Fitting an antibody to a ketoreductase domain

A protein surface that mixes greasy side chains with exposed backbone poses two problems at once. The hydrocarbon needs a nonpolar cover, while any backbone groups taken out of water need new hydrogen-bond partners. That was the problem at this site, a patch of strands, helices and loops on a ketoreductase (KR) domain-containing protein from the Sclerotiniaceae.

The target sequence, which may be one domain of the protein: MPFPYKTVLVVGATSGIGLALTEKMLSEGVTKITALGRRQDKLDDLQKKHGDSKVSTVKFDITNLEGIPKMVEGVLKSHPSLDCAFLNSGKQ

The starting binder, an antibody Fv with heavy and light chains: VH: QVQLVQSGAEVKKPGSSVKVSCKAFGGSINNIAFSWVRQAPGQGLEWMGRIIPIFGVTNYAQKFQGRVTLIADKSTNTAYMELSSLRSEDTAVYYCAGRGTGPEAAGKGIWGQGTMVTVSS VL: DIQMTQSPSSLSASVGDRVTITCRASQGIEYGLAWYQQKPEKAPKSLIYAASNLQSGVPSRFSGSGSGTDFTLTISSLQPEDFATYYCQQYSLAFATFGGGTKVEIK

Modelled complex:
């Protein structure tokens, strides 16, 4: 069975539980992950490991709570095929 | 399993507004992306807009831009759709429809029972 | 916006028939396609999500296929309770678009 979500935004994708979830979804056949985090080097590592066709990246500091709605609107505009979003910080 | 329960039927005059509620049971609206869909008598389904409560973001179909407002109230676990400047053409059944955004609600679409809104003089 | 062209708009069939309904998207939507069943005066019922995944409780005679722009709903052996209107829907977190519907009637 393919993973039920095809293209997924993962907030907090580069460390801890968010990274583990991202890796799990990629291993289970998700079509594409948009990985969001604040550390560009970690985002680059993730993209290099899995390839540009599987991972796209967005640099954003999720502690900037006021900026989240505008950031999400921009991501949805740039990635109109997204059909799932996962929040991995317990904050959102 | 999440259930969506909508407010009751309404009769409205042209030029007024209507606000339809959609209360979620068995799950948090923070894990649901809500679409609002209407169906005029004898017609197909028409998408009006979507709200993602956890992000606080909305998107509206161009036809309804400026007349529709989607709201989420996390404290009451309820989504709302408000449609203003009502016309007779707005007579329809209005549905809220949810799709899970997290892993536990993966892929499941759920529908409210519908709310008939009649606009007549 | 993405347009969804659903065909046919109606069809007549007998119990036991294999029924096929198609949707075509005006641009690629990958697997972001759902199918719904609606009976008169009832809310739509979700049948299929992500092009081919059955909703829980939906009979196995229903199947979905396709990706990109061309999608198909198939009912392998039509039952009396399957006479209804069927809709496809393109969906994403950004927006959604419905097809015009296909009414399946008893022959």
């Amino acid at each position: 069975m393919p993973f039920p979500y095809k293209t997924v935004l993962v907030v907090g994708a580069t460390s801890g539980i968010g990274l583990a979830l991202t890796e799990k979804m990629l291993s289970e056949g998700v079509t594409k992950i948009t990985a969001l985090g604040r550390r560009q080097d970690k985002l680059d590592d993730l993209q290099k490991k899995h390839g540009d066709s599987k991972v796209s990246t967005v640099k954003f500091d999720i502690t900037n709570l006021e900026g989240i709605p505008k950031m999400v609107e921009g991501v949805l505009k740039s990635h109109p095929s997204l059909d799932c979003a996962f929040l991995n910080s317990g904050k959102q | 399993q999440v259930q969506l329960v909508q407010s009751g039927a309404e009769v409205k005059k042209p030029g007024s507004s209507v606000k339809v509620s959609c209360k979620a049971f068995g799950g948090s609206i923070n894990n649901i992306a809500f679409s609002w869909v209407r169906q005029a008598p004898g017609q197909g389904l028409e998408w009006m807009g979507r709200i993602i409560p956890i992000f606080g973001v909305t998107n509206y179909a161009q036809k309804f831009q400026g007349r529709v407002t989607l709201i989420a109230d996390k404290s009451t676990n309820t989504a709302y759709m408000e449609l203003s400047s009502l016309r007779s053409e707005d007579t329809a059944v209005y549905y809220c429809a949810g799709r899970g955004t997290g892993p536990e609600a993966a892929g499941k679409g759920i529908w409210g029972q519908g709310t008939m809104v009649t606009v007549s003089s | 916006d993405i347009q969804m062209t659903q065909s046919p708009s109606s069809l007549s069939a007998s119990v036991g028939d294999r029924v096929t309904i198609t949707c075509r998207a005006s641009q690629g939507i990958e697997y972001g396609l759902a199918w719904y069943q609606q009976k008169p005066e009832k809310a739509p019922k979700s049948l299929i999500y992500a092009a081919s995944n059955l909703q829980s409780g939906v009979p196995s005679r229903f199947s979905g296929s396709g990706s990109g722009t061309d999608f198909t709903l198939t009912i392998s052996s039509l039952q009396p309770e399957d006479f209804a209107t069927y809709y496809c829907q393109q969906y994403s977190l950004a927006f959604a678009t419905f097809g015009g519907g296909t009414k399946v009637e008893i022959k």

Residues are numbered sequentially along each chain, without an antibody numbering scheme. Nothing was measured in the lab, so every structure and binding effect here is a computational prediction.

In the starting model, heavy Ile54, Phe55 and Val57, all in CDR-H2, covered a patch that included the target's Pro69, Val72 and Leu87. Heavy Thr101 made a backbone-to-backbone hydrogen bond with target Ala85, and light Leu93 made one with target Leu82. At each step, a script made a pair of changes to the parent, meaning the best design so far.

Step 1. With heavy Arg50Phe and light Phe95Leu applied, predicted binding was reduced, and the starting design remained the parent. Arg50, in CDR-H2, had only grazed target Leu76, and Phe95, in CDR-L3, had only grazed target Pro80. The variant could not be placed on the target with confidence. Such faint contacts hardly explain the loss, though these residues may have helped shape their loops.

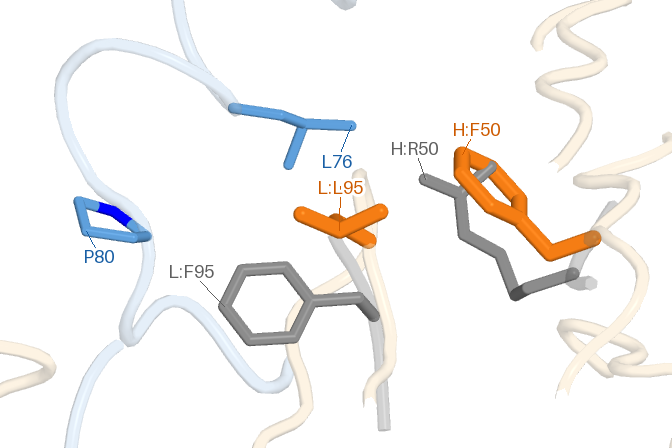
Heavy Arg50Phe and light Phe95Leu near target Leu76 and Pro80, with old side chains gray, new ones orange and target residues blue. Only one of the repeated predictions is pictured each time, with dashes for its possible hydrogen bonds; some don't hold up in repeat predictions, and the text doesn't count them.

Step 2. For light Tyr49Phe and light Tyr91Arg, the predicted outcome was about the same affinity, so the parent stayed. Framework position 49, previously without a steady contact, now rested against target Pro4 and Tyr5. In CDR-L3, Tyr91 had leaned on target Asp83, but the arginine scarcely reached it despite the opposite charge. Elsewhere, heavy Arg99 gained a hydrogen bond to the Asp83 backbone, while heavy Thr101 lost its bond to Ala85. The gains and losses may have cancelled.

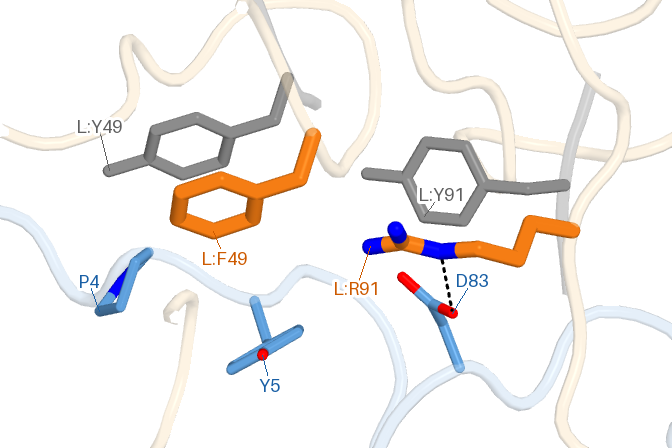
Light Tyr49Phe and Tyr91Arg with target Pro4, Tyr5 and Asp83.

Step 3. Heavy Thr101Leu and light Asn53Trp likely made a much tighter binder, which became the new parent. In CDR-H3, Leu101 kept the backbone bond to target Ala85 while bringing a greasier side chain to a largely nonpolar strand. In CDR-L2, Trp53 reached target Pro2, where the asparagine had found no steady partner. The bond from heavy Arg99 to the Asp83 backbone also appeared again. Better nonpolar coverage is a plausible reason, but neither change can take the credit alone.

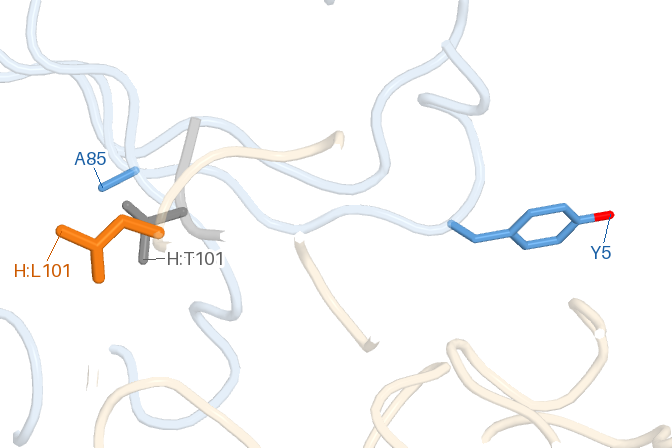
Heavy Thr101Leu with target Tyr5 and Ala85.

Step 4. With heavy Ile52Gln and light Ser92Phe in place, modelled binding fell sharply, and the pair was dropped. Ile52, in CDR-H2, had just brushed target Leu76. Ser92, in CDR-L3, had hydrogen-bonded to the backbone of target Pro80 and nestled against Ser81. No reliable complex emerged, but a phenyl ring has no hydroxyl to offer and was probably too bulky so close to the target's loop.

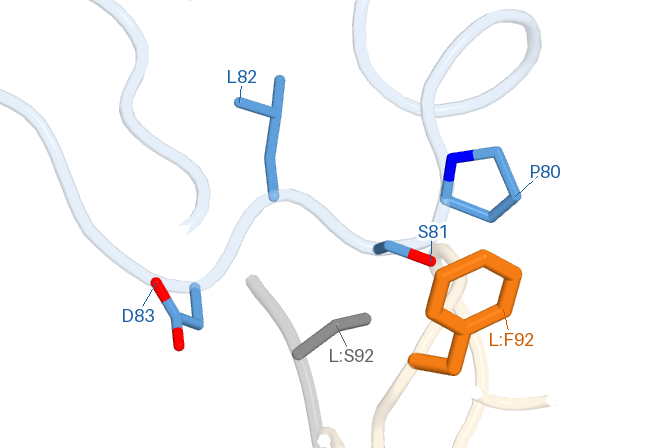
Light Ser92Phe laid onto the parent's pose, beside target Pro80, Ser81, Leu82 and Asp83.

Step 5. Light Tyr31Gln and light Ser92Asn gave a large predicted loss of affinity and were not kept. Tyr31, in CDR-L1, had no steady contact to lose, whereas Ser92 held the bond to Pro80. The variant's placement was again uncertain. Asparagine can donate a hydrogen bond, so if position 92 was responsible, polarity alone was not enough and serine's small size mattered too.

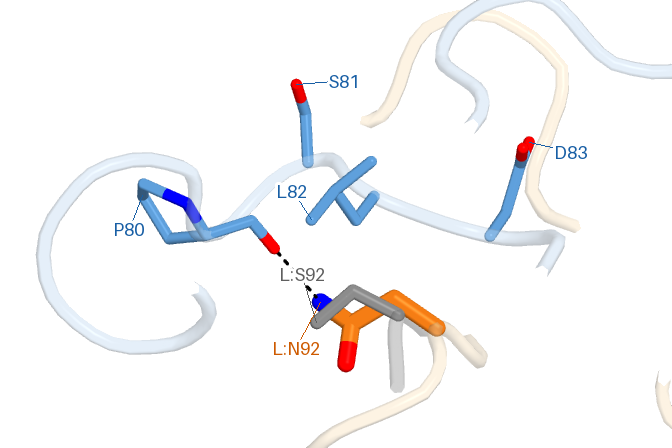
Light Ser92Asn beside target Pro80, Ser81, Leu82 and Asp83.

Step 6. Heavy Phe55Lys and heavy Arg99Asn likely made a far looser binder than the parent, which stood. Phe55 had lain against target Val72 and Leu87, bridging a helix and a strand, and Arg99 had reached from CDR-H3 to the Asp83 backbone. The variant had no dependable binding geometry. Lysine would bring a charge into a greasy patch and asparagine has a much shorter reach than arginine, so either could have hurt.

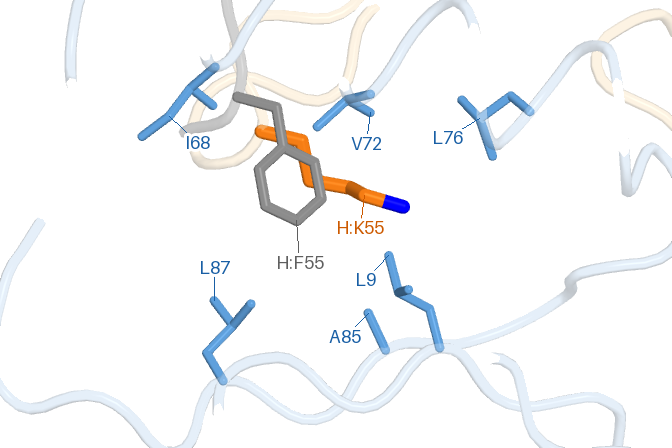
Heavy Phe55Lys laid onto the parent's pose, among target residues including Val72, Leu76, Ala85 and Leu87.

Step 7. With heavy Arg50Tyr and heavy Glu104Val applied, expected binding was greatly reduced, and the parent was retained. Tyr50 lost arginine's faint touch on target Leu76. Val104, in CDR-H3, just reached target Phe3, where glutamate had made no steady contact. Heavy Phe55 and Pro103 picked up packing on target Leu9 and Phe3 respectively, while light Ser92 slipped off Ser81. These shifts do not account for so large a loss.

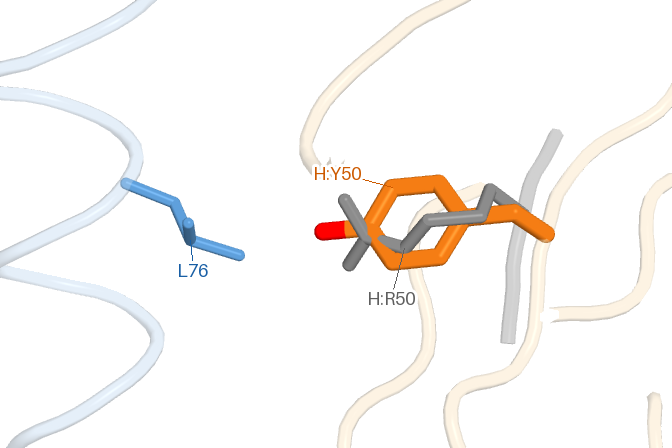
Heavy Arg50Tyr near target Leu76.

Step 8. For heavy Arg99Ala and light Trp53Tyr, the prediction was a steep loss of affinity, so neither was carried forward. Alanine could not supply Arg99's side-chain reach toward Asp83, and tyrosine offered a smaller ring than the one that had covered target Pro2. The complex could not be modelled with confidence. Arg99 had also been replaced in step 6, which made it a reasonable suspect.

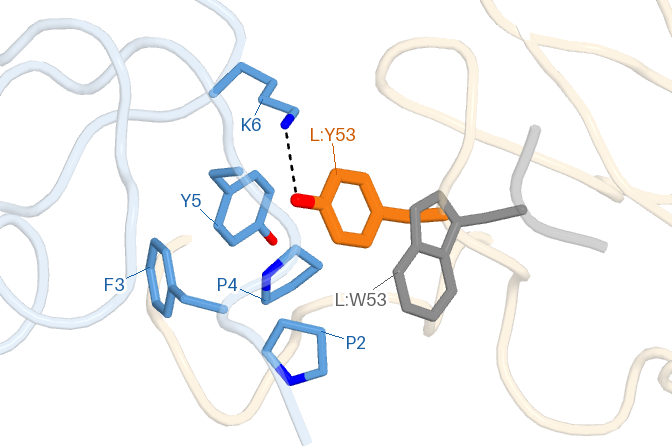
Light Trp53Tyr with target Pro2, Phe3, Pro4, Tyr5 and Lys6.

Step 9. Light Tyr31Val and light Leu93Asp likely made a much weaker binder, and both were discarded. Tyr31 still had no steady partner. Leu93, in CDR-L3, had been tucked against target Leu82, Asp83 and Cys84 while bonding to the Leu82 backbone. No trustworthy pose was found, but aspartate would swap that nonpolar packing for a negative charge beside the target's own Asp83.

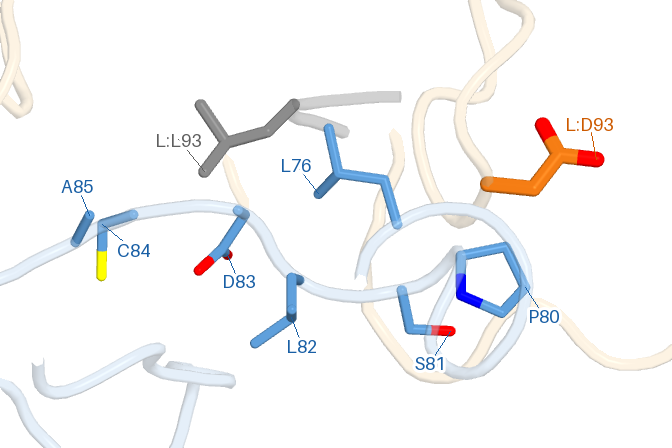
Light Leu93Asp laid onto the parent's pose, with target Leu76 and the stretch from Pro80 to Ala85.

Step 10. With heavy Ala106Gln and light Ala94Phe introduced, computed binding dropped heavily, leaving the parent unchanged. Ala106, in CDR-H3, had skimmed target Cys84, and Ala94, in CDR-L3, had skimmed Leu76, Pro80 and Leu82. The variant did not settle convincingly on the target. A light touch need not mean spare room, and the larger side chains may simply not have fitted.

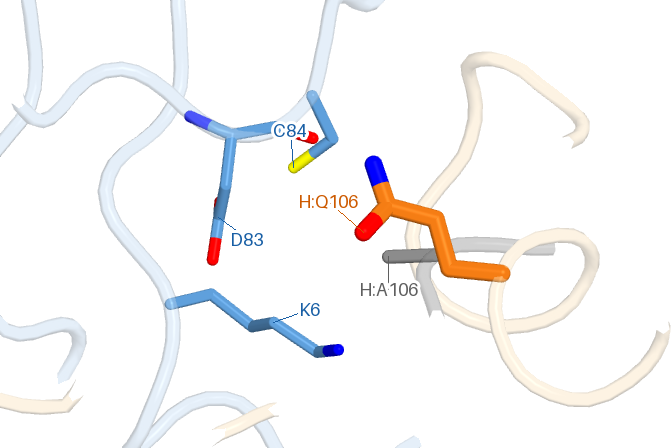
Heavy Ala106Gln laid onto the parent's pose, near target Lys6, Asp83 and Cys84.

Step 11. For heavy Arg50Trp and heavy Ala106His, the predicted outcome was a large loss of affinity, and the parent stayed. Rings replaced residues that had only marginal contact with target Leu76 and Cys84, and the resulting pose was unreliable. Every aromatic at position 50 and both larger residues at 106 had now accompanied losses. That suggested a poor tolerance for bulky substitutes, though none was tested alone.

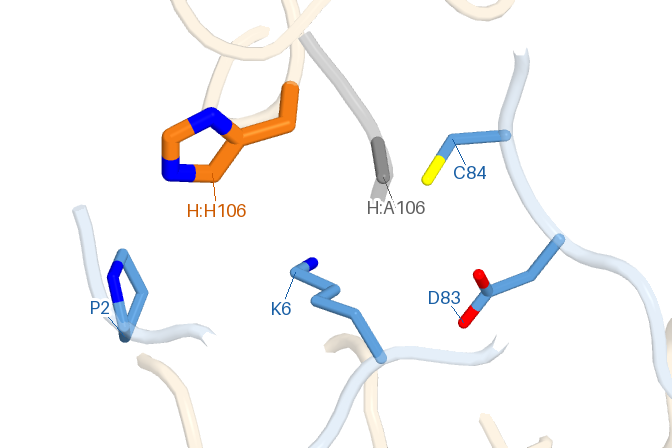
Heavy Ala106His laid onto the parent's pose, near target Pro2, Lys6, Asp83 and Cys84.

Step 12. Light Gly32Arg and light Ala94Ser likely made a tighter binder, and both were carried forward. Glycine had made no steady contact, but Arg32 stretched from CDR-L1 to hydrogen-bond with the backbone of target Ser81 and lie against Ser81 and Asp83. Light Ser92 gave up its own packing on Ser81. Ser94 turned alanine's glancing contacts into a hydrogen bond with the Leu76 backbone, adding little bulk compared with the phenylalanine of step 10. Both changes seemed to satisfy exposed backbone, and the positive arginine may also have suited nearby Asp83.

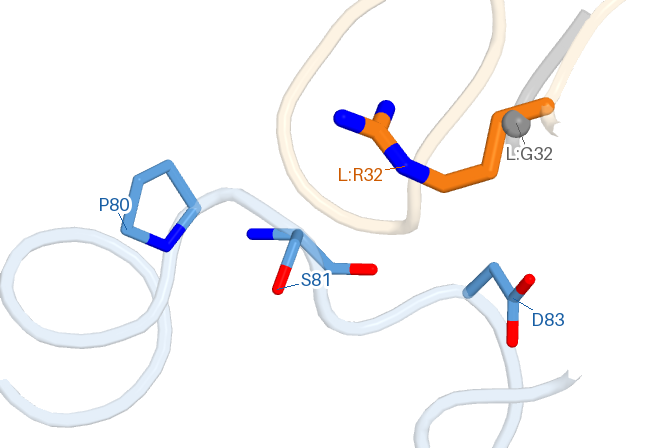
Light Gly32Arg with target Pro80, Ser81 and Asp83.

Step 13. With heavy Glu104Phe and light Trp53Asn applied, predicted binding was enhanced, giving a new parent. Phe104 packed against target Phe3 and Phe86, replacing an unpartnered charge with a ring among rings. Position 53 returned to its original asparagine and lost its contact, which by then was with Phe3. Light Tyr91 also came off Asp83. The new aromatic packing probably outweighed these losses, and the tryptophan was dispensable in this setting.

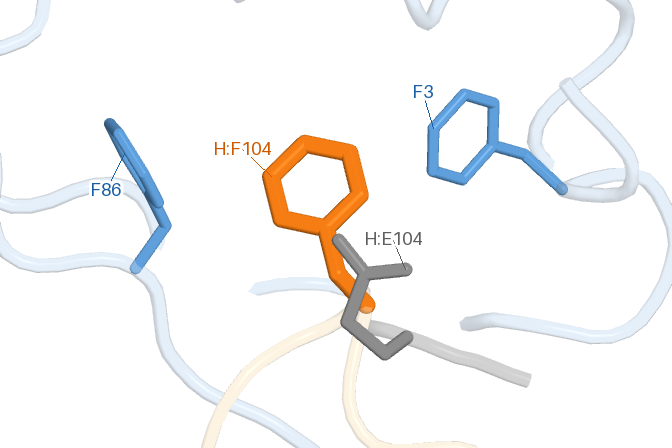
Heavy Glu104Phe with target Phe3 and Phe86.

Step 14. Heavy Thr58Val and heavy Phe104Leu brought a large predicted loss of affinity and were set aside. In CDR-H2, Val58 lost threonine's slight contact with target Glu73. Leu104 no longer reached Phe86 and only brushed Phe3, as valine had in step 7. Nearby, heavy Leu101 stopped packing on target Ala85, and heavy Pro103 came away from Val8 and Met25. This suggested that the ring helped seat the whole CDR-H3 loop, though Thr58Val may have contributed.

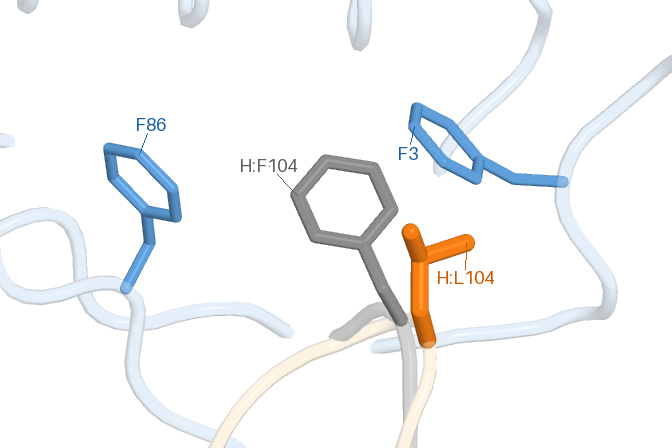
Heavy Phe104Leu with target Phe3 and Phe86.

Step 15. Heavy Phe55Arg and light Ser92Gln likely made a far looser binder, so the parent was kept. Phe55 had been packed among target Val11, Val72, Ala85 and Leu87, and Ser92 still bonded to the Pro80 backbone. The variant's position on the target was unresolved. As in earlier steps, a charge in the greasy patch or a longer side chain against the loop could explain the loss.

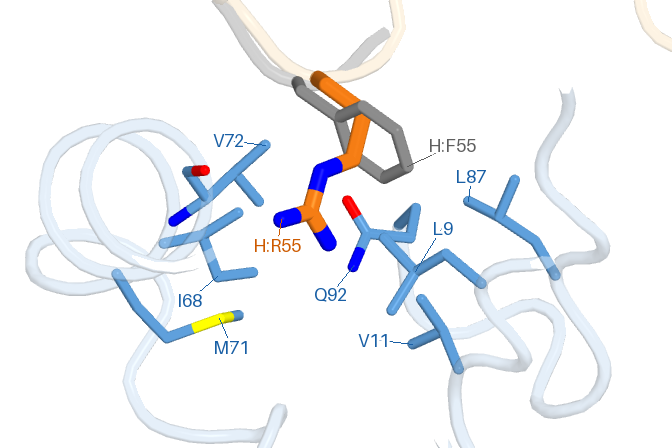
Heavy Phe55Arg laid onto the parent's pose, among target residues including Val11, Ile68, Val72 and Leu87.

The best design was the one from step 13, with a confidently modelled interface and much stronger predicted binding than the start. It carried heavy Thr101Leu and Glu104Phe together with light Gly32Arg and Ala94Ser.

Its sequence: VH: QVQLVQSGAEVKKPGSSVKVSCKAFGGSINNIAFSWVRQAPGQGLEWMGRIIPIFGVTNYAQKFQGRVTLIADKSTNTAYMELSSLRSEDTAVYYCAGRGLGPFAAGKGIWGQGTMVTVSS VL: DIQMTQSPSSLSASVGDRVTITCRASQGIEYRLAWYQQKPEKAPKSLIYAASNLQSGVPSRFSGSGSGTDFTLTISSLQPEDFATYYCQQYSLSFATFGGGTKVEIK

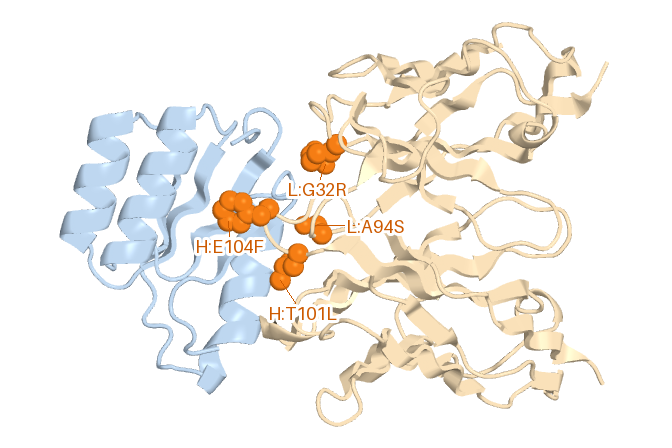
The whole final complex, with the target pale blue, the binder pale orange and side chains that differ from the start as orange spheres.

For this target, the predictions favor nonpolar cover over the strands and helices. Heavy Phe55, flanked by Ile54 and Val57, covered the patch around target Val72 and Leu87. Heavy Leu101 bonded to and packed on Ala85, while Pro103 and an aromatic ring at 104 met target Phe3 and Phe86. Light Leu93 anchored the stretch from Leu82 to Cys84.

Along the target's exposed backbone from Leu76 to Ser81, the predictions favor hydrogen-bonding side chains of the right length: short serines at light 92 and 94, and a long arginine at light 32. They argue against charges at heavy 55 or light 93, bulk at light 92 or 94 or heavy 106, aromatics at heavy 50, and shortening heavy Arg99 or Phe104. Because the changes came in pairs, these preferences are inferences, best supported where several substitutions at one position pointed the same way.